Reshaping a minibinder against pyocin activator protein PrtN

The surface this binder covers on pyocin activator protein PrtN runs from the N-terminal helix, across a helix and loop in the middle of the chain, to the C-terminal tail. Much of it is hydrophobic, with acidic side chains and backbone groups offering polar contacts. Every structure and every verdict on binding here comes from computation rather than experiment.

Target sequence: MSENIVEFLKNDENKVEEIIKKYPITIPVSEVANLLGMTPKTVRAAIEDGNLGGVTWRTPGALNKGFNIPTSPFIRWYMQMRN

Starting binder, 94 residues: MIDSPEEVAEWAKNPFGGNFKSIIEFIMELVETFTKKTVLKMIKLFIEVLKEMIEKVDKPSQKFKLQYLLNKLKQLKEFLVKKYEEEDEEEEED

Computed backbone of the complex, before any changes:
């Protein structure tokens, strides 16, 4: 009876592993949004407000899209929030 | 034991029990205790309680965490609905 819930948890872990493989250095805002179940706009607002965990910043002197989300610190924060 | 919105609301107020792992452990207990339809109804109640808490919480970081939990709970509900439909179809095809 709990098998479906265990499978759900395993699928979520696989999703995180795929993100790490595909984005070993920085994660696009759109992928973070998908992982959290939020919009890219909400994720960008969280970065600006200091509410997204890990190490995030805007690229100095960048154009209108310079949001940086280093993979390892973000994933560590995500797993702590999940746990 | 957990058959009312008040009991769901009390669980959701527990700071330690408000993370994703705690939600999963609680739902696993529900699955072992109640029918598939009852479990889905109780998850729907959890979703409504979380929506209400998000409106009442003042700290933006706490709102963000609760929104994440709400989104994951919705994803779990959708997953279970699909799994239960698959189980029903397999029984009919036999």
């Amino acid at each position: 009876m709990s098998e479906n819930i265990v499978e759900f948890l395993k699928n979520d872990e696989n999703k995180v592993e795929e993100i790490i493989k595909k984005y070993p250095i920085t994660i696009p805002v759109s992928e973070v949004a998908n992982l959290l179940g939020m919009t890219p706009k909400t994720v960008r607002a969280a970065i600006e407000d200091g509410n997204l965990g890990g190490v995030t910043w805007r690229t100095p002197g960048a154009l209108n899209k310079g949001f940086n989300i280093p993979t390892s610190p973000f994933i560590r924060w995500y797993m702590q929030m999940r746990n | 034991m957990i058959d009312s919105p008040e009991e769901v609301a009390e669980w959701a107020k527990n700071p330690f029990g408000g993370n994703f792992k705690s939600i999963i452990e609680f739902i696993m207990e529900l699955v072992e205790t109640f029918t598939k339809k009852t479990v889905l109804k109780m998850i729907k109640l959890f979703i409504e309680v979380l929506k209400e808490m998000i409106e009442k919480v003042d700290k933006p970081s706490q709102k963000f965490k609760l929104q994440y939990l709400l989104n994951k709970l919705k994803q779990l509900k959708e997953f279970l609905v699909k799994k239960y439909e698959e189980e029903d179809e397999e029984e009919e095809e036999d």

The binder's second helix lies against target Ile5 and Leu9, while its fourth stretches from the patch around target Met38 and Trp77 to target Phe8 and Asn4. Each design makes substitutions in the incumbent, the best binder so far, and is compared with it.

Q: Would Asn19Lys/Asn71Ile make the binder better?

A: Probably not; it looks unchanged. Lys19, in a binder loop, gives up asparagine's hydrogen bond to the backbone of target Asn83. On the fourth helix, Ile71 cannot hydrogen-bond to the backbone of target Leu36 and Gly37, but packs against Gly37 and Met38. New packing may offset the lost bonds. The starting design remains the incumbent.

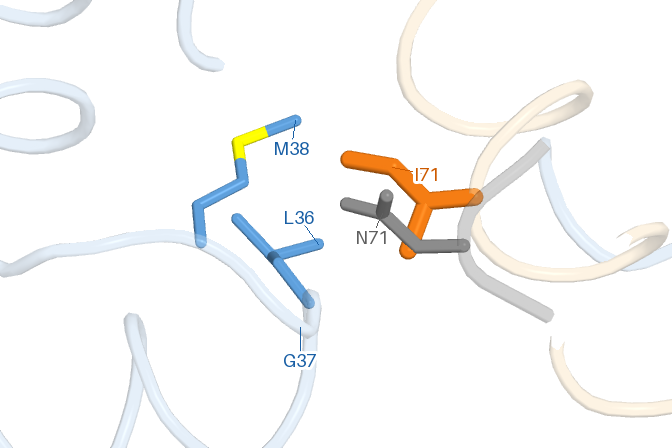
Asn71Ile beside target Leu36, Gly37 and Met38, with the old side chain gray, the new one orange and the target's residues blue. Only one of the repeated predictions is pictured each time, with dashes for its possible hydrogen bonds; only those that persist from model to model count as bonds in the text.

Q: Is Gln67Leu/Phe79Ser/Tyr84Lys predicted to make this binder stickier?

A: No, less sticky, and no reliable pose emerges. All three sit on the fourth helix: Gln67 meets target Met38, Tyr84 only grazes target Asn4, and Phe79 covers target Asn4, Glu7 and Phe8. Shrinking that ring to serine is a plausible cost, though its effect is not isolated.

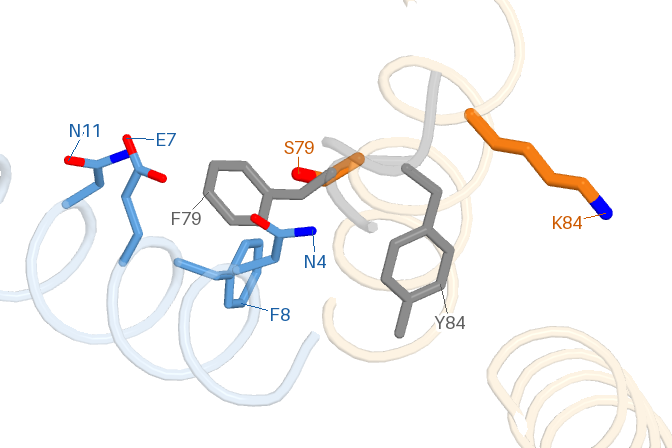
Phe79Ser and Tyr84Lys with target Asn4, Glu7, Phe8 and Asn11.

Q: Does Tyr68Leu/Asn71Leu sacrifice predicted binding strength?

A: Yes, and the binder's placement becomes uncertain. Tyr68 rests against target Leu36, Tyr78 and Met81 and hydrogen-bonds to Tyr78. Leucine offers neither ring nor hydroxyl. Position 71 loses its hydrogen-bonding group too, but the design with isoleucine there held up, so suspicion leans toward position 68.

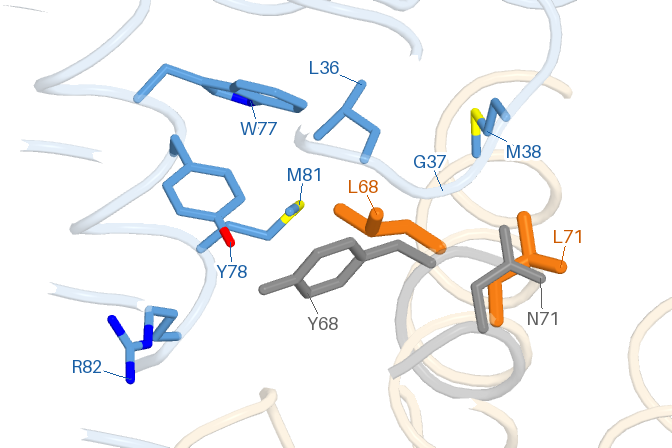
Tyr68Leu and Asn71Leu among target Leu36, Gly37, Tyr78 and Met81.

Q: Would Ile24Thr/Glu32Asn/Lys83Glu improve the binder?

A: Probably not; it looks worse and has no dependable pose. In the incumbent, binder Ile24 touches target Ile5 and Leu9, Glu32 hydrogen-bonds to target Ser2, and Lys83 forms a salt bridge with target Glu7. Reversing that lysine's charge would put two acids together, which may explain the decline.

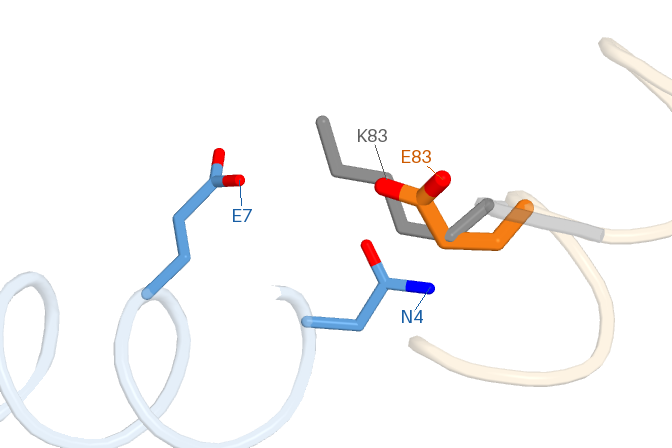
Lys83Glu laid onto the incumbent's pose, near target Asn4 and Glu7.

Q: Does Lys21Ser/Leu76Ala make the modelled binder stickier?

A: No, less sticky, with its docking left unresolved. Binder Lys21 bonds to target Arg82 backbone to backbone, which serine could also do. Leu76 leans on target Phe8, and alanine is probably too short to cover that ring, making it the likelier culprit.

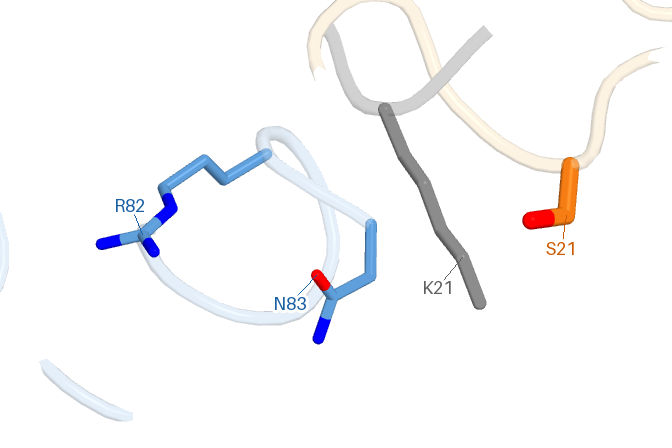
Lys21Ser superimposed on the incumbent's pose beside target Arg82 and Asn83.

Q: Is Phe20Leu/Leu30Val expected to cost binding strength?

A: No, predicted strength is preserved. On the second helix, Leu20 keeps phenylalanine's contact with target Arg82, loses target Phe8 and Leu9, and gains a backbone hydrogen bond to target Met81, perhaps an even trade. Position 30 has no consistent target contact either way. The incumbent stays.

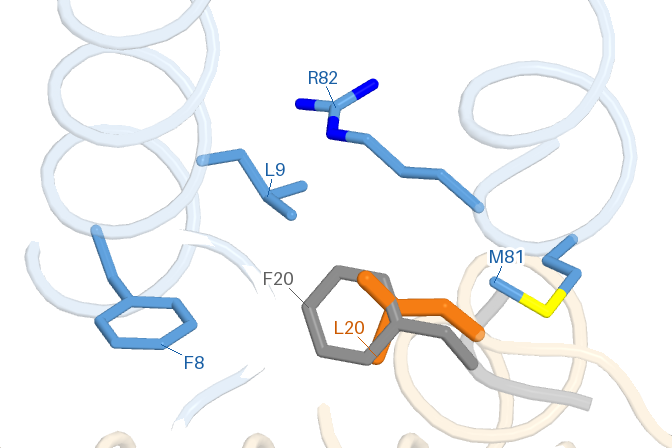
Phe20Leu with target Phe8, Leu9, Met81 and Arg82.

Q: Would Phe64Tyr/Lys83Leu give a better binder?

A: Probably not; it looks worse, and the pose is unreliable. Binder Phe64 sits among target Leu36, Met38, Ala46, Leu52 and Trp77, a greasy pocket that may not welcome a hydroxyl. Leu83 cannot form the salt bridge with target Glu7. Either could be responsible.

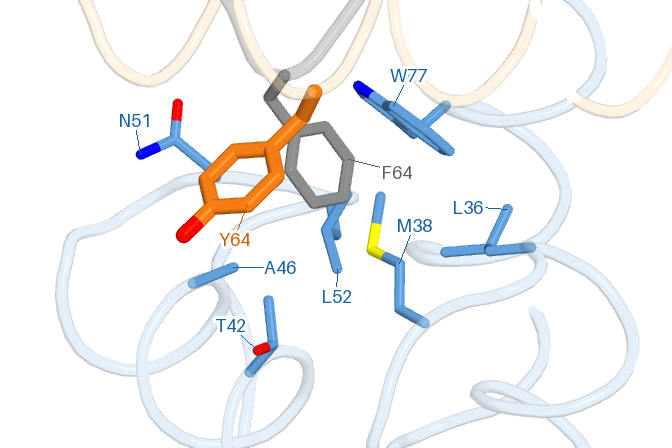
Phe64Tyr amid target Leu36, Met38, Ala46, Leu52 and Trp77.

Q: Is Asn71Ser/Tyr84Phe/Glu87Asp predicted to add stickiness?

A: No, it comes out about equally sticky, although without a trustworthy pose. These fourth-helix substitutions shorten the side chains that hydrogen-bond to target Leu36 and Gly37 (position 71) and Asn4 (position 87), and remove a peripheral hydroxyl. Whether those bonds survive is unknown, and nothing is carried forward.

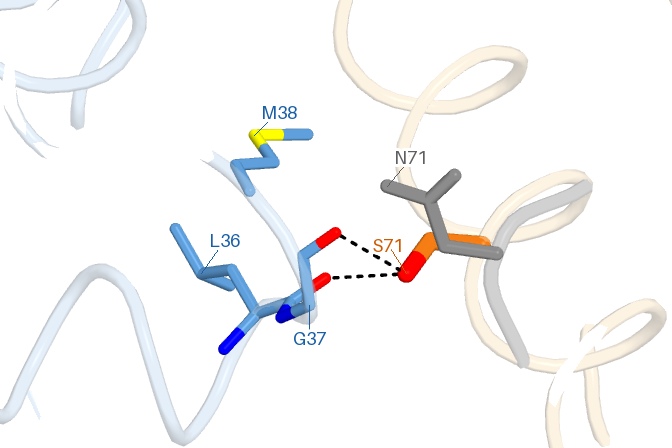
Asn71Ser next to target Leu36, Gly37 and Met38.

Q: Does Ile24Leu/Glu32Pro give up modelled binding strength?

A: No, it holds about level. Leu24 covers target Ile5 and Leu9 just as isoleucine does. Pro32 drops the hydrogen bond to target Ser2, and binder Phe20 and Ile27 lose some packing. The Ser2 bond therefore seems dispensable, but the incumbent is unchanged.

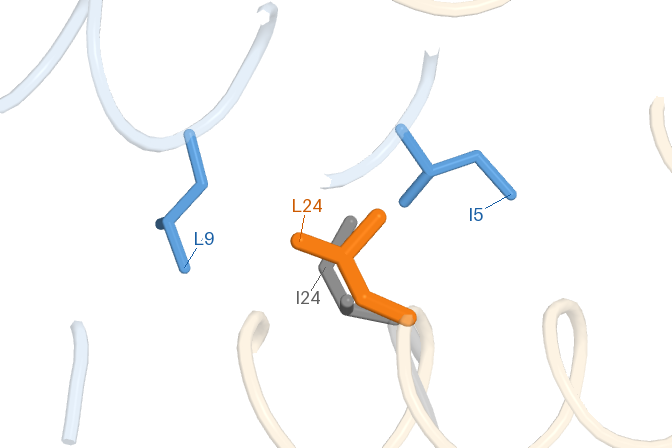
Ile24Leu against target Ile5 and Leu9.

Q: Would the binder be better with Glu32Pro/Gln75Lys/Leu76Asn?

A: Probably not; it looks worse and cannot be placed with confidence. Since Pro32 was just tolerated, attention falls on binder positions 75 and 76, which both touch target Phe8. A charge and a small amide are plausibly poor cover for that ring, echoing the design with Ala76.

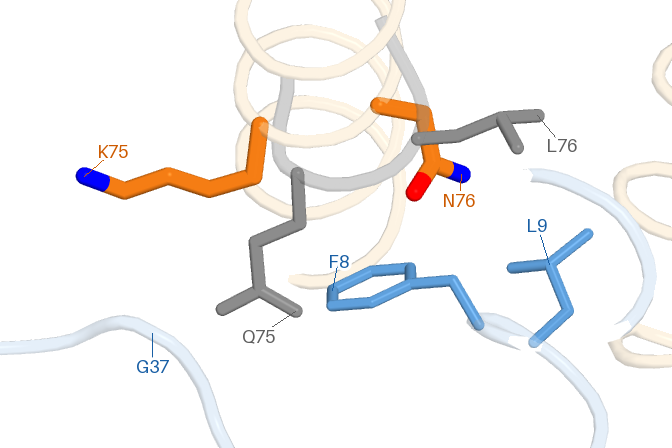
Gln75Lys and Leu76Asn near target Phe8, Leu9 and Gly37.

Q: Does Asn19Thr/Pro60Gly make this binder stickier in the prediction?

A: Yes, stickier. Thr19 keeps the hydrogen bond to target Asn83's backbone and adds packing on target Met81, as suits a side chain with both a hydroxyl and a methyl. Gly60, like the proline, only brushes target Asn51. Nearby, binder Phe20 and Ser61 gain hydrogen bonds to target Met81 and Asn51, while Asn71 and Lys72 lose some contact. The credit cannot be divided, and both substitutions enter the incumbent.

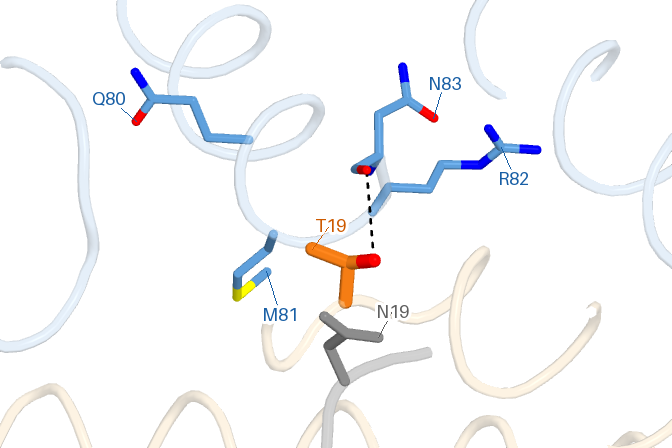
Asn19Thr alongside target Gln80, Met81, Arg82 and Asn83.

Q: Does Ile24Thr/Phe64Ile sacrifice computed binding strength?

A: No, it improves. Thr24 retains target Leu9 but loses Ile5, which binder Leu80 now touches. Ile64 keeps target Met38, Ala46 and Trp77 while releasing Leu36 and Leu52, and binder Asn71 regains packing on target Gly37. Smaller side chains may let the helices settle differently, though the contacts alone do not explain the gain. Both are kept, and Thr24 now seems an unlikely cause of the earlier decline with Asn32 and Glu83.

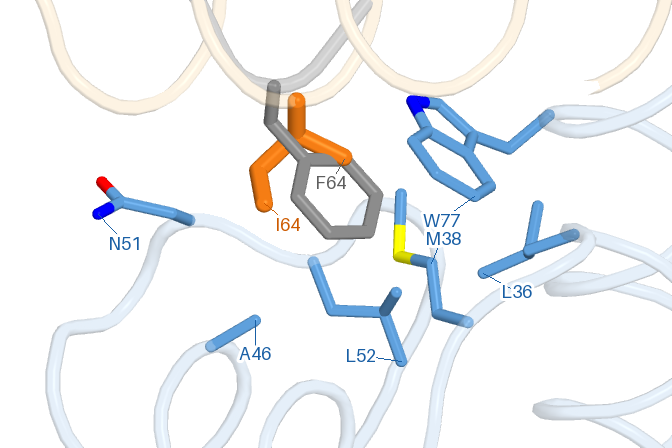
Phe64Ile with target Leu36, Met38, Ala46, Leu52 and Trp77.

Q: Would Asn71His make the binder better?

A: Probably, yes. Where asparagine bonds to the backbone of target Leu36 and Gly37, histidine packs on both and bonds to the backbone of target Asn34. Its ring seems to combine packing with a polar contact, whereas isoleucine offered only packing. Binder Lys59 also gains a salt bridge with target Asp49. This gain belongs to a single substitution, and His71 joins the incumbent.

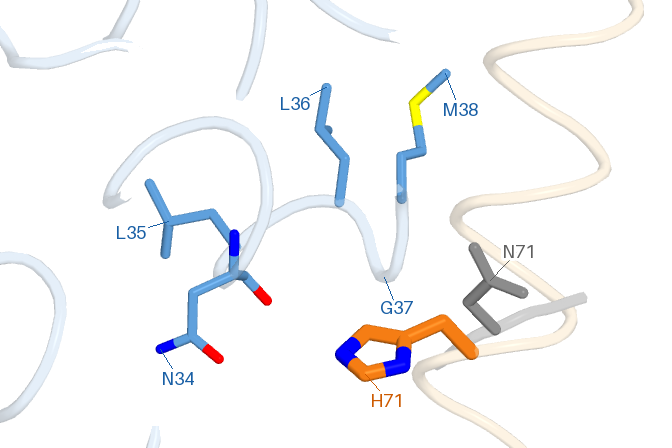
Asn71His by target Asn34, Leu35, Leu36 and Gly37.

Q: Is Ser61Gln/Lys72Met expected to make the binder stickier?

A: No, far less sticky. Gln61 reaches target Asn51 and Trp77, where serine makes little contact. Met72 exchanges the salt bridge with target Asp12 for packing on target Phe8 and Arg82. Meanwhile, Thr19 lets go of the target's tail, and binder residues 22 to 24 engage it instead. That apparent slip may matter as much as the lost charge.

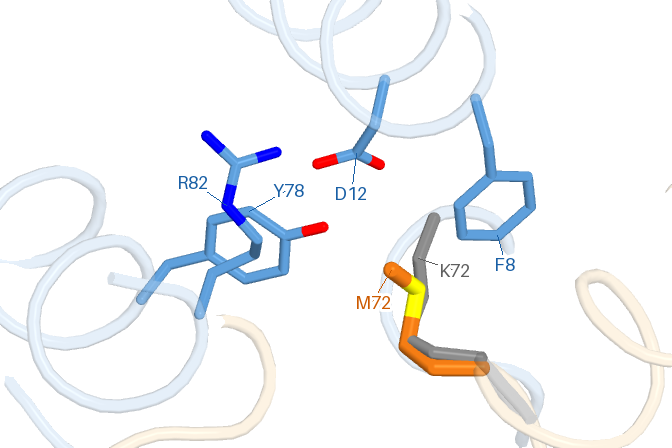
Lys72Met among target Phe8, Asp12, Tyr78 and Arg82.

Q: Does Ile27Tyr/Lys36Phe/Lys72Arg weaken predicted binding?

A: Yes, greatly. Tyr27 still touches target Ile5, and Phe36, on the third helix, still touches target Met1. Arg72 keeps the salt bridge with target Asp12 and adds packing on target Phe8. Yet binder Thr19 again loses target Met81 and Asn83. The bulkier side chains may displace the binder; keeping the charge at position 72 does not protect this combination.

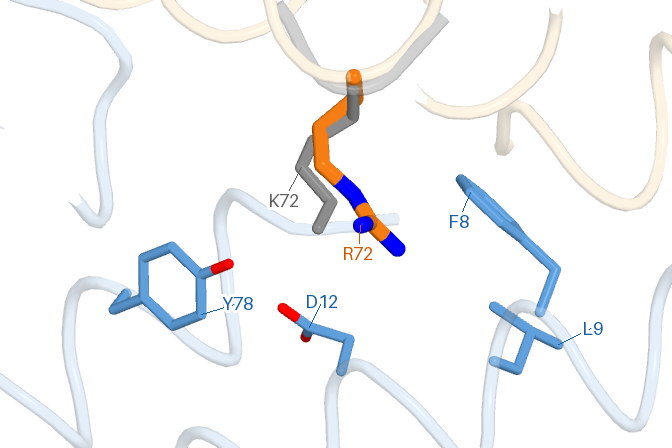
Lys72Arg with target Phe8, Leu9, Asp12 and Tyr78.

Q: Would Tyr68His be an improvement?

A: Probably not; it looks far worse. Histidine keeps tyrosine's contacts with target Leu36, Tyr78, Met81 and Arg82 and even hydrogen-bonds to Tyr78, so the local contacts do not explain it. Farther off, binder Thr19 and Phe20 lose contacts with target Met81, and Thr24 with target Ile5. Tyrosine's larger ring may support that arrangement, which also fits the decline with Leu68.

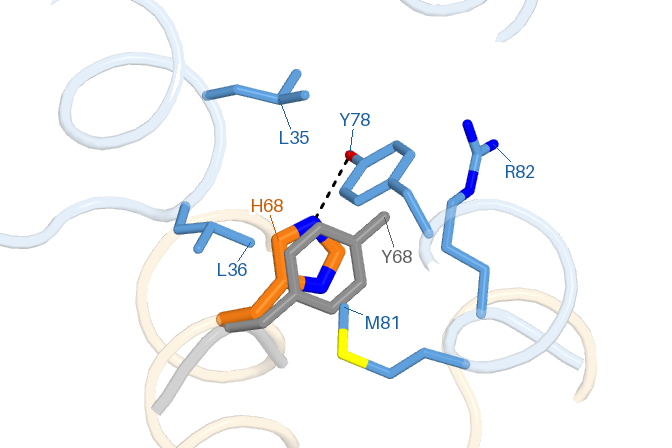
Tyr68His surrounded by target Leu36, Tyr78, Met81 and Arg82.

Q: Does Met28Val/Lys59Asp/Gln67Thr make the modelled binder stickier?

A: Yes, stickier. Val28 packs on target Ser2 as well as Ile5, and Thr67 rests on target Met38, which glutamine only skims in the incumbent. Asp59, in a loop, surrenders the salt bridge with target Asp49, while binder Ser61 gains a hydrogen bond to target Asn51's backbone. Snugger packing by short, branched side chains may outweigh the lost bridge. All three pass into the incumbent.

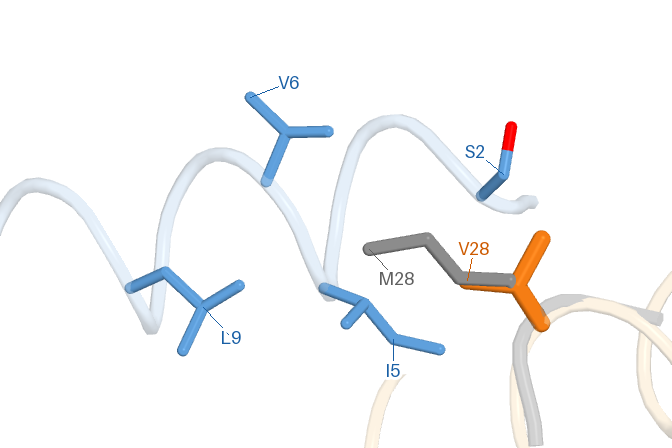
Met28Val near target Ser2, Ile5, Val6 and Leu9.

Q: Is binding strength predicted to suffer with Phe20Leu/Ser61Gln?

A: Yes, it suffers. Leu20 keeps its backbone bonds to target Met81 and Arg82 but loses target Phe8. Gln61 touches target Asn51 without serine's hydrogen bond. Leu20 was tolerated earlier, whereas both designs with Gln61 decline, so glutamine is the stronger suspect, though neither is tested alone.

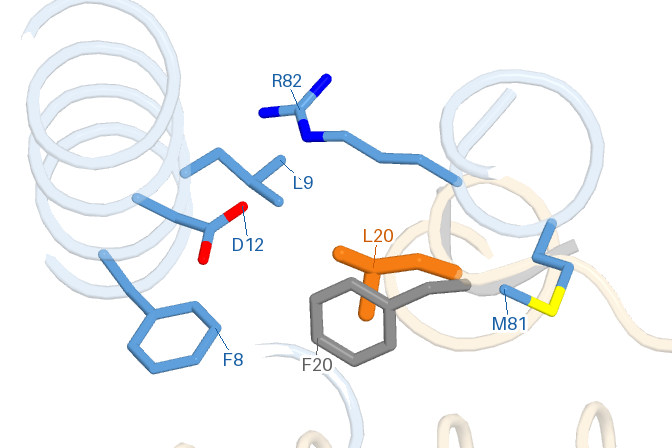
Phe20Leu beside target Phe8, Leu9, Met81 and Arg82.

The best design overall is therefore the incumbent carrying Asn19Thr/Ile24Thr/Met28Val/Lys59Asp/Pro60Gly/Phe64Ile/Gln67Thr/Asn71His. It is predicted to bind far better than the start, with a confidently modelled interface.

Final sequence: MIDSPEEVAEWAKNPFGGTFKSITEFIVELVETFTKKTVLKMIKLFIEVLKEMIEKVDDGSQKIKLTYLLHKLKQLKEFLVKKYEEEDEEEEED

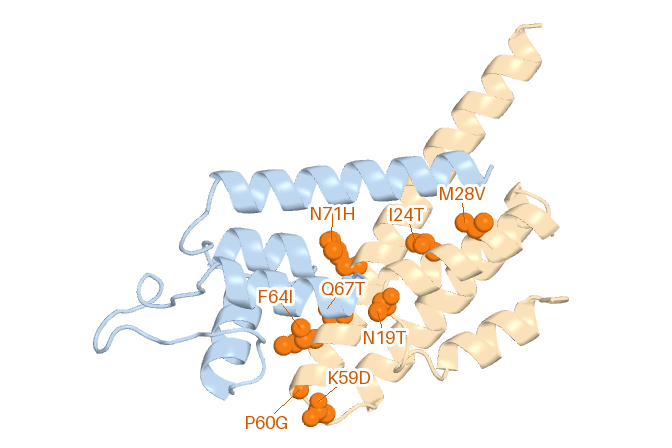
The whole final complex, with the target pale blue, the binder pale orange and side chains that differ from the start as orange spheres.

What does PrtN want from a binder? Along its N-terminal helix, the predictions favor substantial hydrophobic cover for target Phe8 from binder Phe20, Leu76 and Phe79, with compact Thr24 and Val28 over target Ile5. They favor lysines at binder positions 72 and 83, facing target Asp12 and Glu7. At the target's tail, they favor binder Thr19 and the backbone bonds of residues 20 and 21, with Tyr68 against target Tyr78 and Met81. In the middle, they favor branched Ile64 and Thr67 on target Met38, a small Ser61 bonding to target Asn51, and His71 reaching the backbone of target Asn34.

The clearest thing to avoid is replacing Tyr68 with a smaller side chain. Designs also fare worse when they strip cover from target Phe8, replace either of those lysines, put tyrosine at 64 or glutamine at 61, or add aromatic bulk at 27 and 36, although these warnings rest on combined substitutions. Every large predicted loss coincides with binder Thr19 losing target Met81, so the predictions favor designs that leave the grip on the tail undisturbed.